# Designing a minibinder against a RelE/ParE family toxin

A phenylalanine near the target's N-terminus offered a binder two holds: a strand backbone to pair with and a ring to pack against. The target was a type II toxin-antitoxin system RelE/ParE family toxin from Actinomycetes.

Target sequence: MSDVVFTAPAVDDLRRIGPDAAPKVLKKILLLLDNPEAGYPLGGELTGFRKLVVGRNTWRVVYRITDEKSIEICEVWAVGERADGEVYAEATARVRAAGTGRPEVVQLGQIIDRLGALADDIRVEYPPPREPVPDWLADRLIYTVGMSREDVAALDLQQAVDLWADFRSKPR

Starting 72-residue minibinder: EKKMVIALQKGNEKIYLFLDKKNELRVIKGKASDKRIEKYVEKNAIPESKVSKKARYYFSILAYFLYLYMLQ

Structure prediction before any mutation:
């Protein structure tokens, strides 16, 4: 039994192969949770890494098994098409760079919220959006309690209500 | 205080995606009834307030593809 960890570049790889293929690749990667050693060992500069073959030899997953407090961790470093060894060359470059990456910004978080509402047989549990502090309460915390605007901006509604109630309950 | 976690449940299968204390995108799977896995995730996930905009982006991408995986 293991955990699976994804590097940022590996998530970008999944984005690049697209929504039709990425779930198929993920299905195979998630088998590593039950069998971390399902892949084949690699050599050379990727010694210590393994490859996982996905589809009819269409994609490759480059990963490494490490230990963390007696738990095996499958670190996914690269995902790519089989052709021309591109995935191995890219994995090698990432090992040399020690995990450097710069993704483009995409608004997929809003997509997840909408999809969760549409799929009745899949329950999505995520942190609720922070409910903002109303202006009247923020003004009380800033101008009566004396909090900085930066500190008040970091509060959610419940925290702000609690702070105001606590201030009002103190003896003079 | 809220942890950077999403859980996707279909039937009795539950997949957790979270950002851990090493800022890694970690995925585990278990039965929906297994409270030990829930406690493990809660203990090891970082607070949402400590998550960078970049980490949220990658988290959202992986969550979307895990959701698509669960749809199959």

The binder's third strand paired with target Val4 and Phe6, its first strand paired with target Arg123 and Glu125, and its second helix lay against largely nonpolar target helices. All structures and effects here came from computed predictions of the interface, not from measurement. Each step mutated the parent sequence, meaning the best design so far.

## Step 1: E24N and I37M

Binder Glu24, on the third strand, touched target Val5 and sat near Glu68; Ile37, in the first helix, had no steady contact. Predicted affinity increased greatly, and both mutations entered the parent sequence. Asn24 still touched Val5 in a shifted pose. Relief of charge repulsion may have helped, although binder Asp20 now approached Glu68 and neither mutation was tested alone.

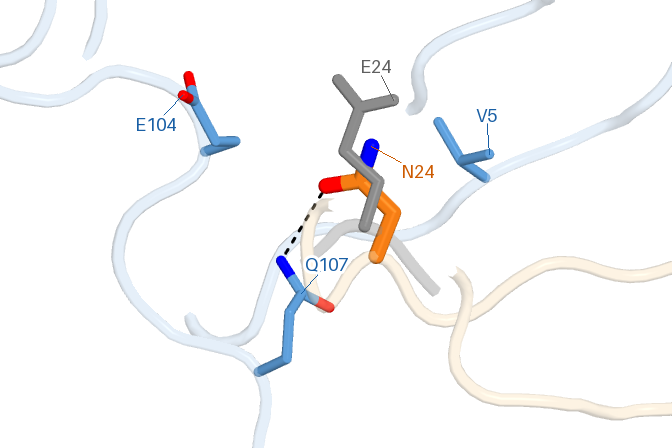
E24N, with the old side chain gray, the new one orange, and target Val5, Glu104 and Gln107 blue. The close-ups each come from a single predicted structure, whose polar contacts are dashed; a bond that most other predictions lack is treated as absent in the text.

## Step 2: Q9E and L66E

Binder Gln9 paired with the backbone of target Arg123, and Leu66, in the second helix, rested on target Leu26. The calculation strongly disfavored the pair, leaving the parent sequence unchanged. No reliable pose emerged, plausibly because burying glutamate against leucine is costly.

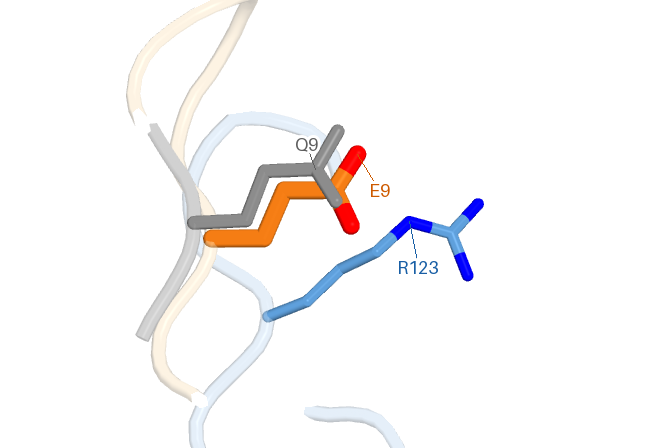
Q9E beside target Arg123, overlaid on the earlier pose.

## Step 3: I15L and K22E

Binder Ile15 grazed target Leu30, while loop residue Lys22 formed a salt bridge with target Glu68. These mutations were predicted to be harmful and were dropped. Leu15 kept the faint contact, but Glu22 faced Glu68, probably turning attraction into repulsion.

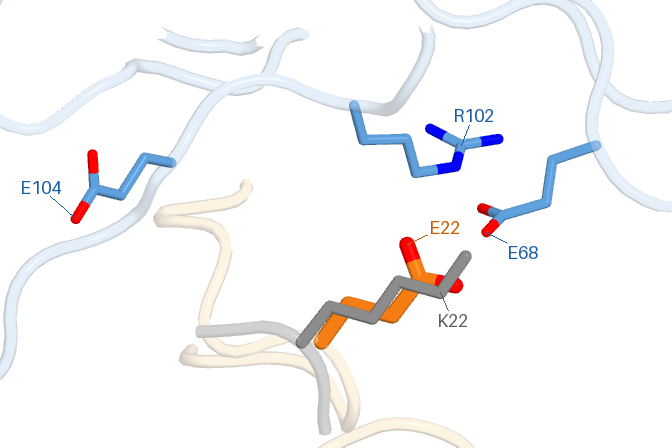
K22E with target Glu68, Arg102 and Glu104.

## Step 4: K10E, Y64W and L68M

Binder Lys10 lightly touched target Asp121 and Ile122, Tyr64 brushed target Tyr126, and Leu68 lay against target Pro19 and Pro23. Predicted affinity decreased sharply. The variant could not be placed reliably, so repulsion between Glu10 and Asp121 remained only one possible cause.

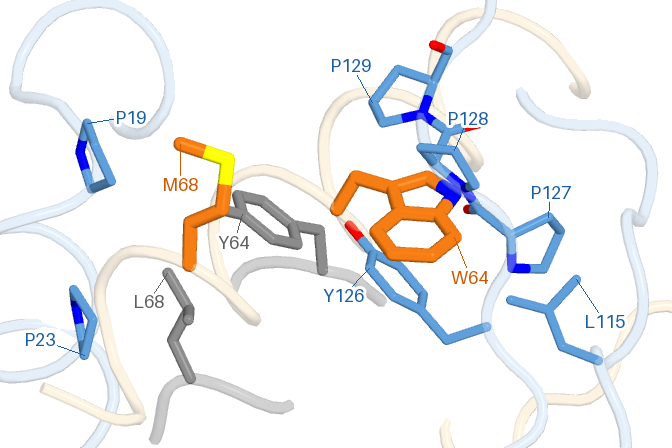
L68M and Y64W overlaid on the earlier pose, near target Pro19, Pro23, Leu115 and Tyr126.

## Step 5: M4K and F65Y

Binder Met4 had no steady contact; Phe65, in the second helix, nestled among target Leu14, Arg15, Gly18, Pro19 and Ala22. The combination was predicted to be very harmful. Tyr65 kept those neighbors as the pose shifted, so the contacts gave no clear explanation.

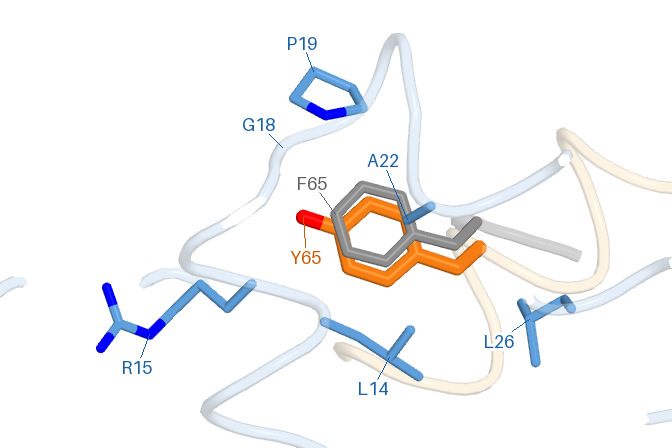
F65Y among target Leu14, Arg15, Gly18, Pro19 and Ala22.

## Step 6: V5G and F65Y

Binder Val5, on the first strand, lacked a steady partner, and Phe65 occupied the same target pocket. The calculation disfavored this variant. The pose moved, and Tyr65 lost target Gly18. Two losses sharing tyrosine suggested that its hydroxyl suited the pocket poorly, though glycine could also have weakened the strand.

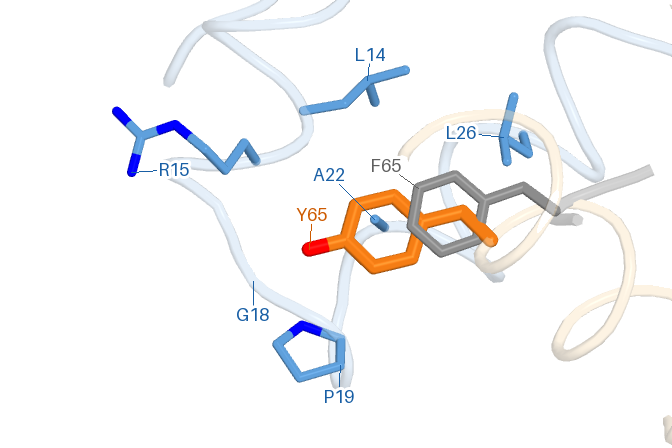
F65Y with target Leu14, Arg15, Pro19, Ala22 and Leu26.

## Step 7: A55S and Q72N

Binder Ala55 skimmed target Leu108, and terminal Gln72 skimmed target Pro23. Predicted affinity decreased. In a shifted pose, Ser55 had no steady contact and binder Tyr67 left target Val124. Why such small changes mattered was unclear.

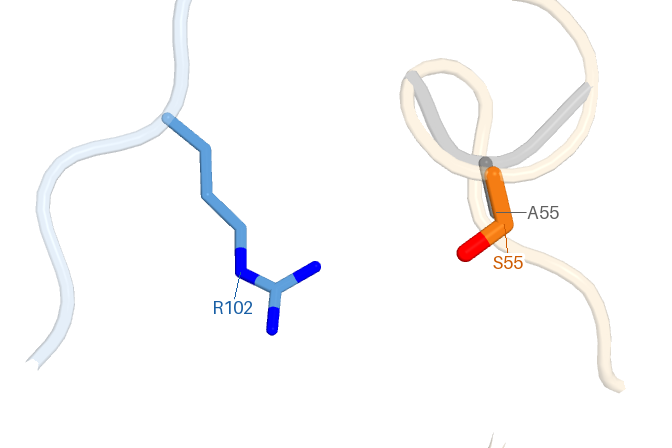
A55S near target Arg102, with the old binder overlaid on the new pose.

## Step 8: R26T, L62I and Y64W

Binder Arg26 touched target Val5 and formed salt bridges with Asp3 and Glu68. Binder Leu62 met target Phe6, Val11 and Leu26, while Tyr64 grazed target Tyr126. The set was strongly disfavored by the calculation. The pose shifted and Trp64 reached target Leu115, but Thr26 lost both salt bridges and Ile62 lost target Leu26, losses that probably outweighed the gain.

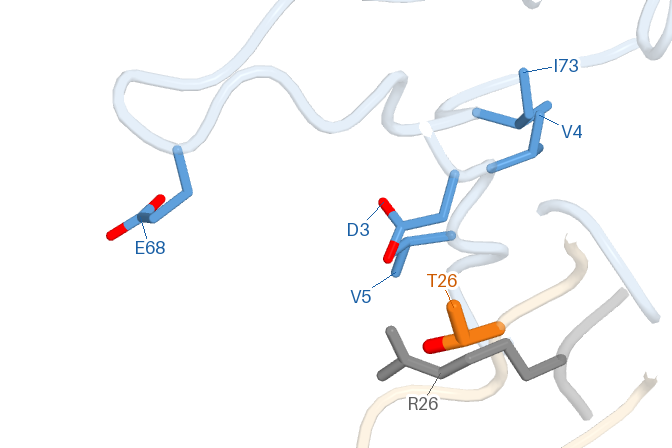
R26T with target Asp3, Val5 and Glu68.

## Step 9: L8P and R26S

Binder Leu8 rested on target Val124, and Arg26 bridged target Asp3 and Glu68. A large decrease in predicted affinity followed, with no dependable pose. Both binding strands may have suffered, since proline disrupts strand pairing and serine cannot replace arginine's charge.

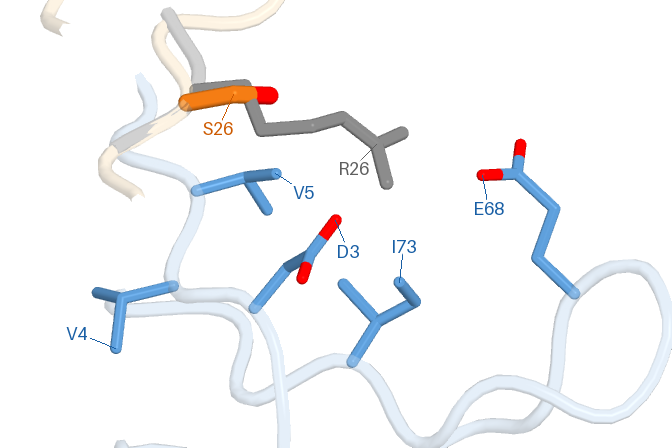
R26S overlaid on the earlier pose, near target Asp3, Val5 and Glu68.

## Step 10: V27K, K54W and R56N

Binder Val27 paired with target Val4 and touched Phe6; binder Lys54 and, faintly, Arg56 contacted target Leu108. Together the mutations were predicted to be very harmful. The complex had no trustworthy arrangement, perhaps because Lys27 brought a charge to the Phe6 ring.

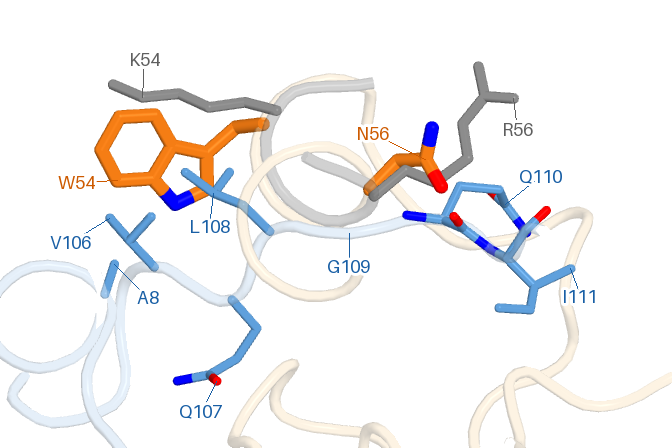
K54W and R56N overlaid on the earlier pose, near target Ala8, Val106 and Leu108.

## Step 11: E42M, S52N and R56I

Binder Glu42, in the first helix, had no steady contact, while Ser52 and Arg56 only brushed target Leu108. The calculation strongly favored the trio, and this variant became the parent sequence. The pose shifted, bringing binder Met42 and Val5 against target Pro127. Ile56 grazed target Val106 and Leu108, Asn52 had no steady partner, and binder Lys22 lost its salt bridge. Nonpolar packing around Pro127 was a plausible benefit, though no mutation was isolated.

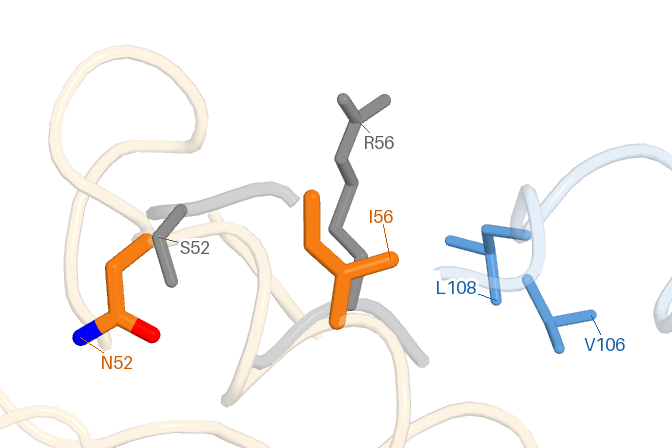
R56I and S52N near target Val106 and Leu108, with the old binder overlaid on the new pose.

## Step 12: K10Y and F18P

Binder Lys10 now formed a salt bridge with target Asp121 and touched Ile122; Phe18, on the second strand, just reached target Asp3. Predicted affinity decreased steeply, and no reliable pose remained. The lost charge or a proline-distorted sheet could have been responsible.

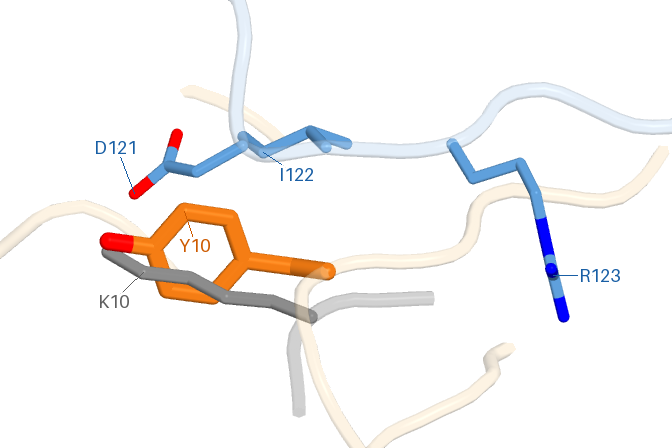
K10Y overlaid on the earlier pose, beside target Asp121, Ile122 and Arg123.

## Step 13: Y40I, K54Y and F65L

Binder Tyr40 touched target Met1 and hydrogen-bonded to Asp3, Lys54 skimmed the target loop around Gly101, and Phe65 filled its pocket. The mutations were predicted to be harmless but brought no clear gain and were not kept. Ile40 retained Met1, and Leu65 retained only target Leu14 and Ala22. New packing of Tyr54 against target Gly101 and Arg102 may have compensated.

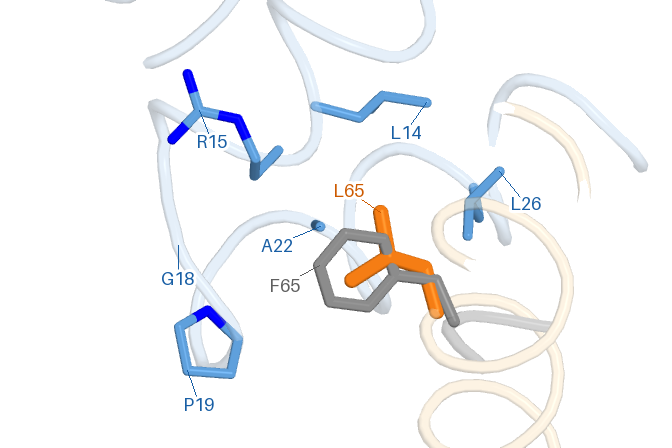
F65L among target Leu14, Arg15, Pro19 and Ala22.

## Step 14: M37F, L66F and Y67L

Binder Met37 grazed target Met1, and Leu66 touched target Leu26. Binder Tyr67 hydrogen-bonded to the target backbone at Leu115 and Ala119 amid nonpolar side chains. Predicted affinity was essentially unchanged, so the parent sequence stood. Phe37 settled on Met1, Phe66 reached target Phe6, Leu26 and Leu30, and Leu67 met target Ile112, Leu115 and Ile122. Added packing perhaps offset the lost hydrogen bonds.

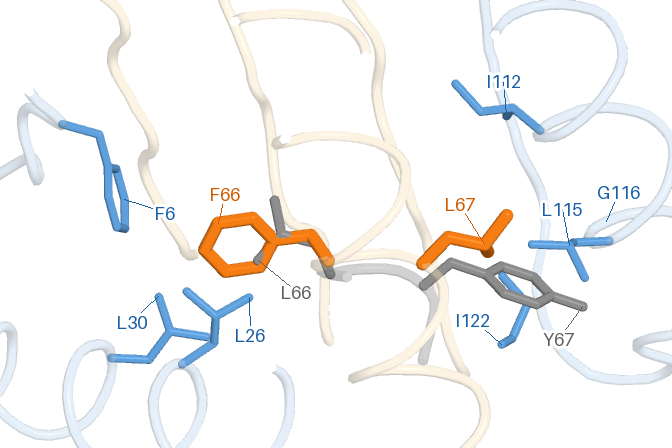
Y67L and L66F with target Phe6, Leu26, Leu30, Ile112, Leu115 and Ile122.

## Step 15: M42F, L62Y and Q72S

Binder Met42 lay on target Pro127, Leu62 contacted target Phe6 and Leu26, and Gln72 brushed target Pro23 and Lys24. The calculation heavily disfavored this variant and could not place it with confidence. Tyrosine may have been too large and polar for position 62.

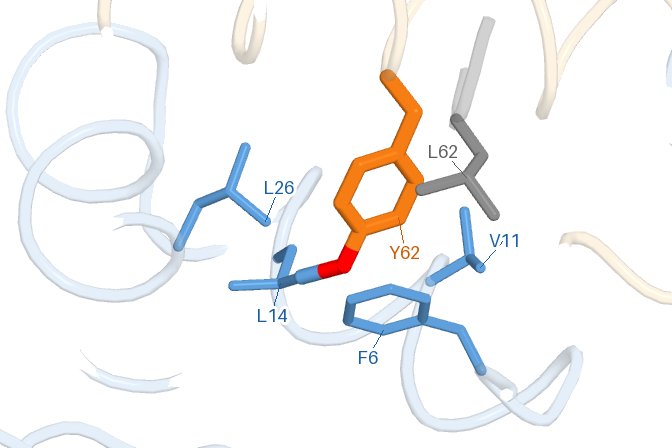
L62Y with target Phe6, Val11, Leu14 and Leu26.

## Step 16: E1P, L8E and M37L

Binder Leu8 sat against target Val124, while Glu1 and Met37 grazed target Pro129 and Met1, respectively. The set was predicted to be harmful. None of the new residues held a steady contact, the pose moved, and binder Ala7 lost its pairing with target Glu125. A charge at position 8 possibly loosened that strand.

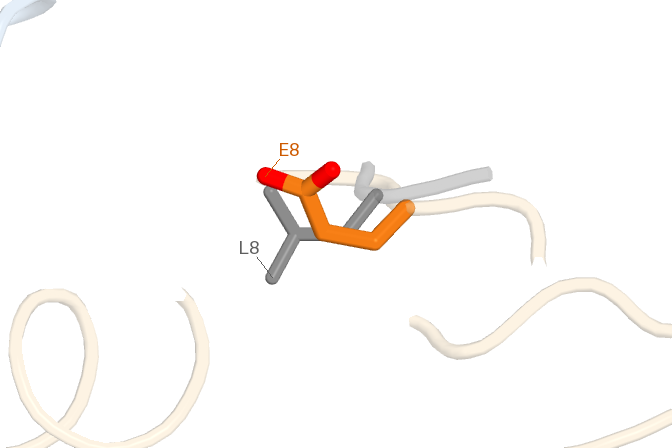
L8E, with the old binder overlaid on the new pose and no target residue near enough to draw.

## Step 17: A7S, Y58S and L68F

Binder Ala7 paired with target Glu125, and Leu68 touched target Pro19 and Pro23. Binder Tyr58 covered target Ala8, Val11, Asp12 and Pro103, hydrogen-bonding to Asp12. Predicted affinity decreased. Ser7 preserved the pairing, but Ser58 kept only Val11 and Phe68 only Pro23. Losing the broad tyrosine contact was a likely contributor.

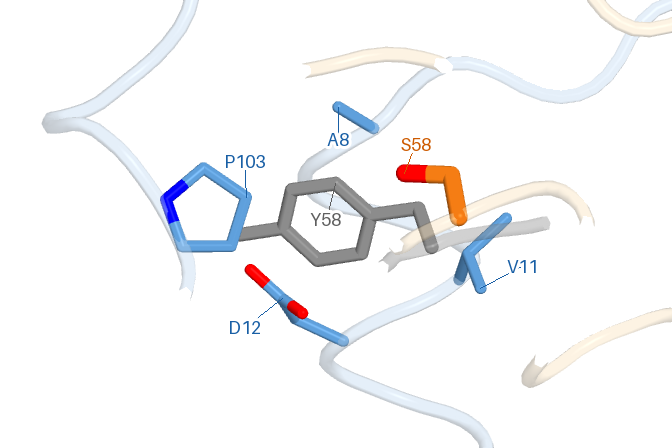
Y58S with target Ala8, Val11, Asp12 and Pro103.

## The final design and the target's preferences

The best design came from step 11. It carried E24N, I37M, E42M, S52N and R56I, and its predicted affinity was far above that of the start, with a confidently modelled interface.

Final sequence: EKKMVIALQKGNEKIYLFLDKKNNLRVIKGKASDKRMEKYVMKNAIPESKVNKKAIYYFSILAYFLYLYMLQ

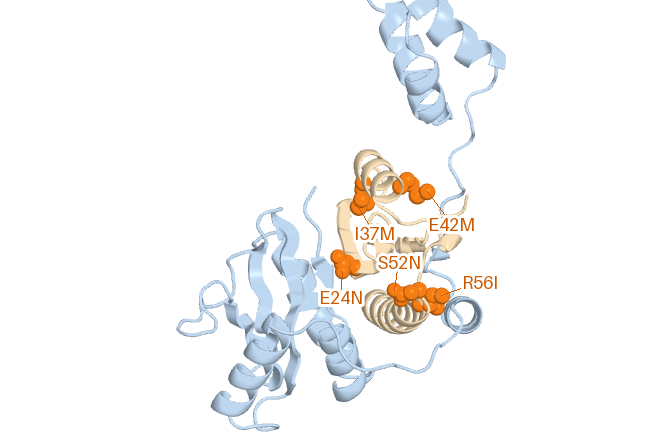
The final complex, with the target pale blue, the binder pale orange and the mutated side chains as orange spheres.

Because mutations always came in groups, the preferences of single positions remained inferences. The predictions favored two paired strands, with binder positions 7 and 9 along target Glu125 and Arg123, and positions 25 and 27 along target Phe6 and Val4. They favored nonpolar side chains at binder positions 8 and 27, positive Lys10 and Arg26 facing target acids, a neutral residue at 24, and methionine at 42 beside target Pro127.

On the binder's second helix, they favored tyrosine at 58, leucine at 62 and hydrophobic residues from 65 to 68, with Leu65, Phe66 and Leu67 tolerated alongside other changes. They disfavored variants that put charges on nonpolar patches, acids beside target acids, proline or glycine in strands, or tyrosine at 62 or 65.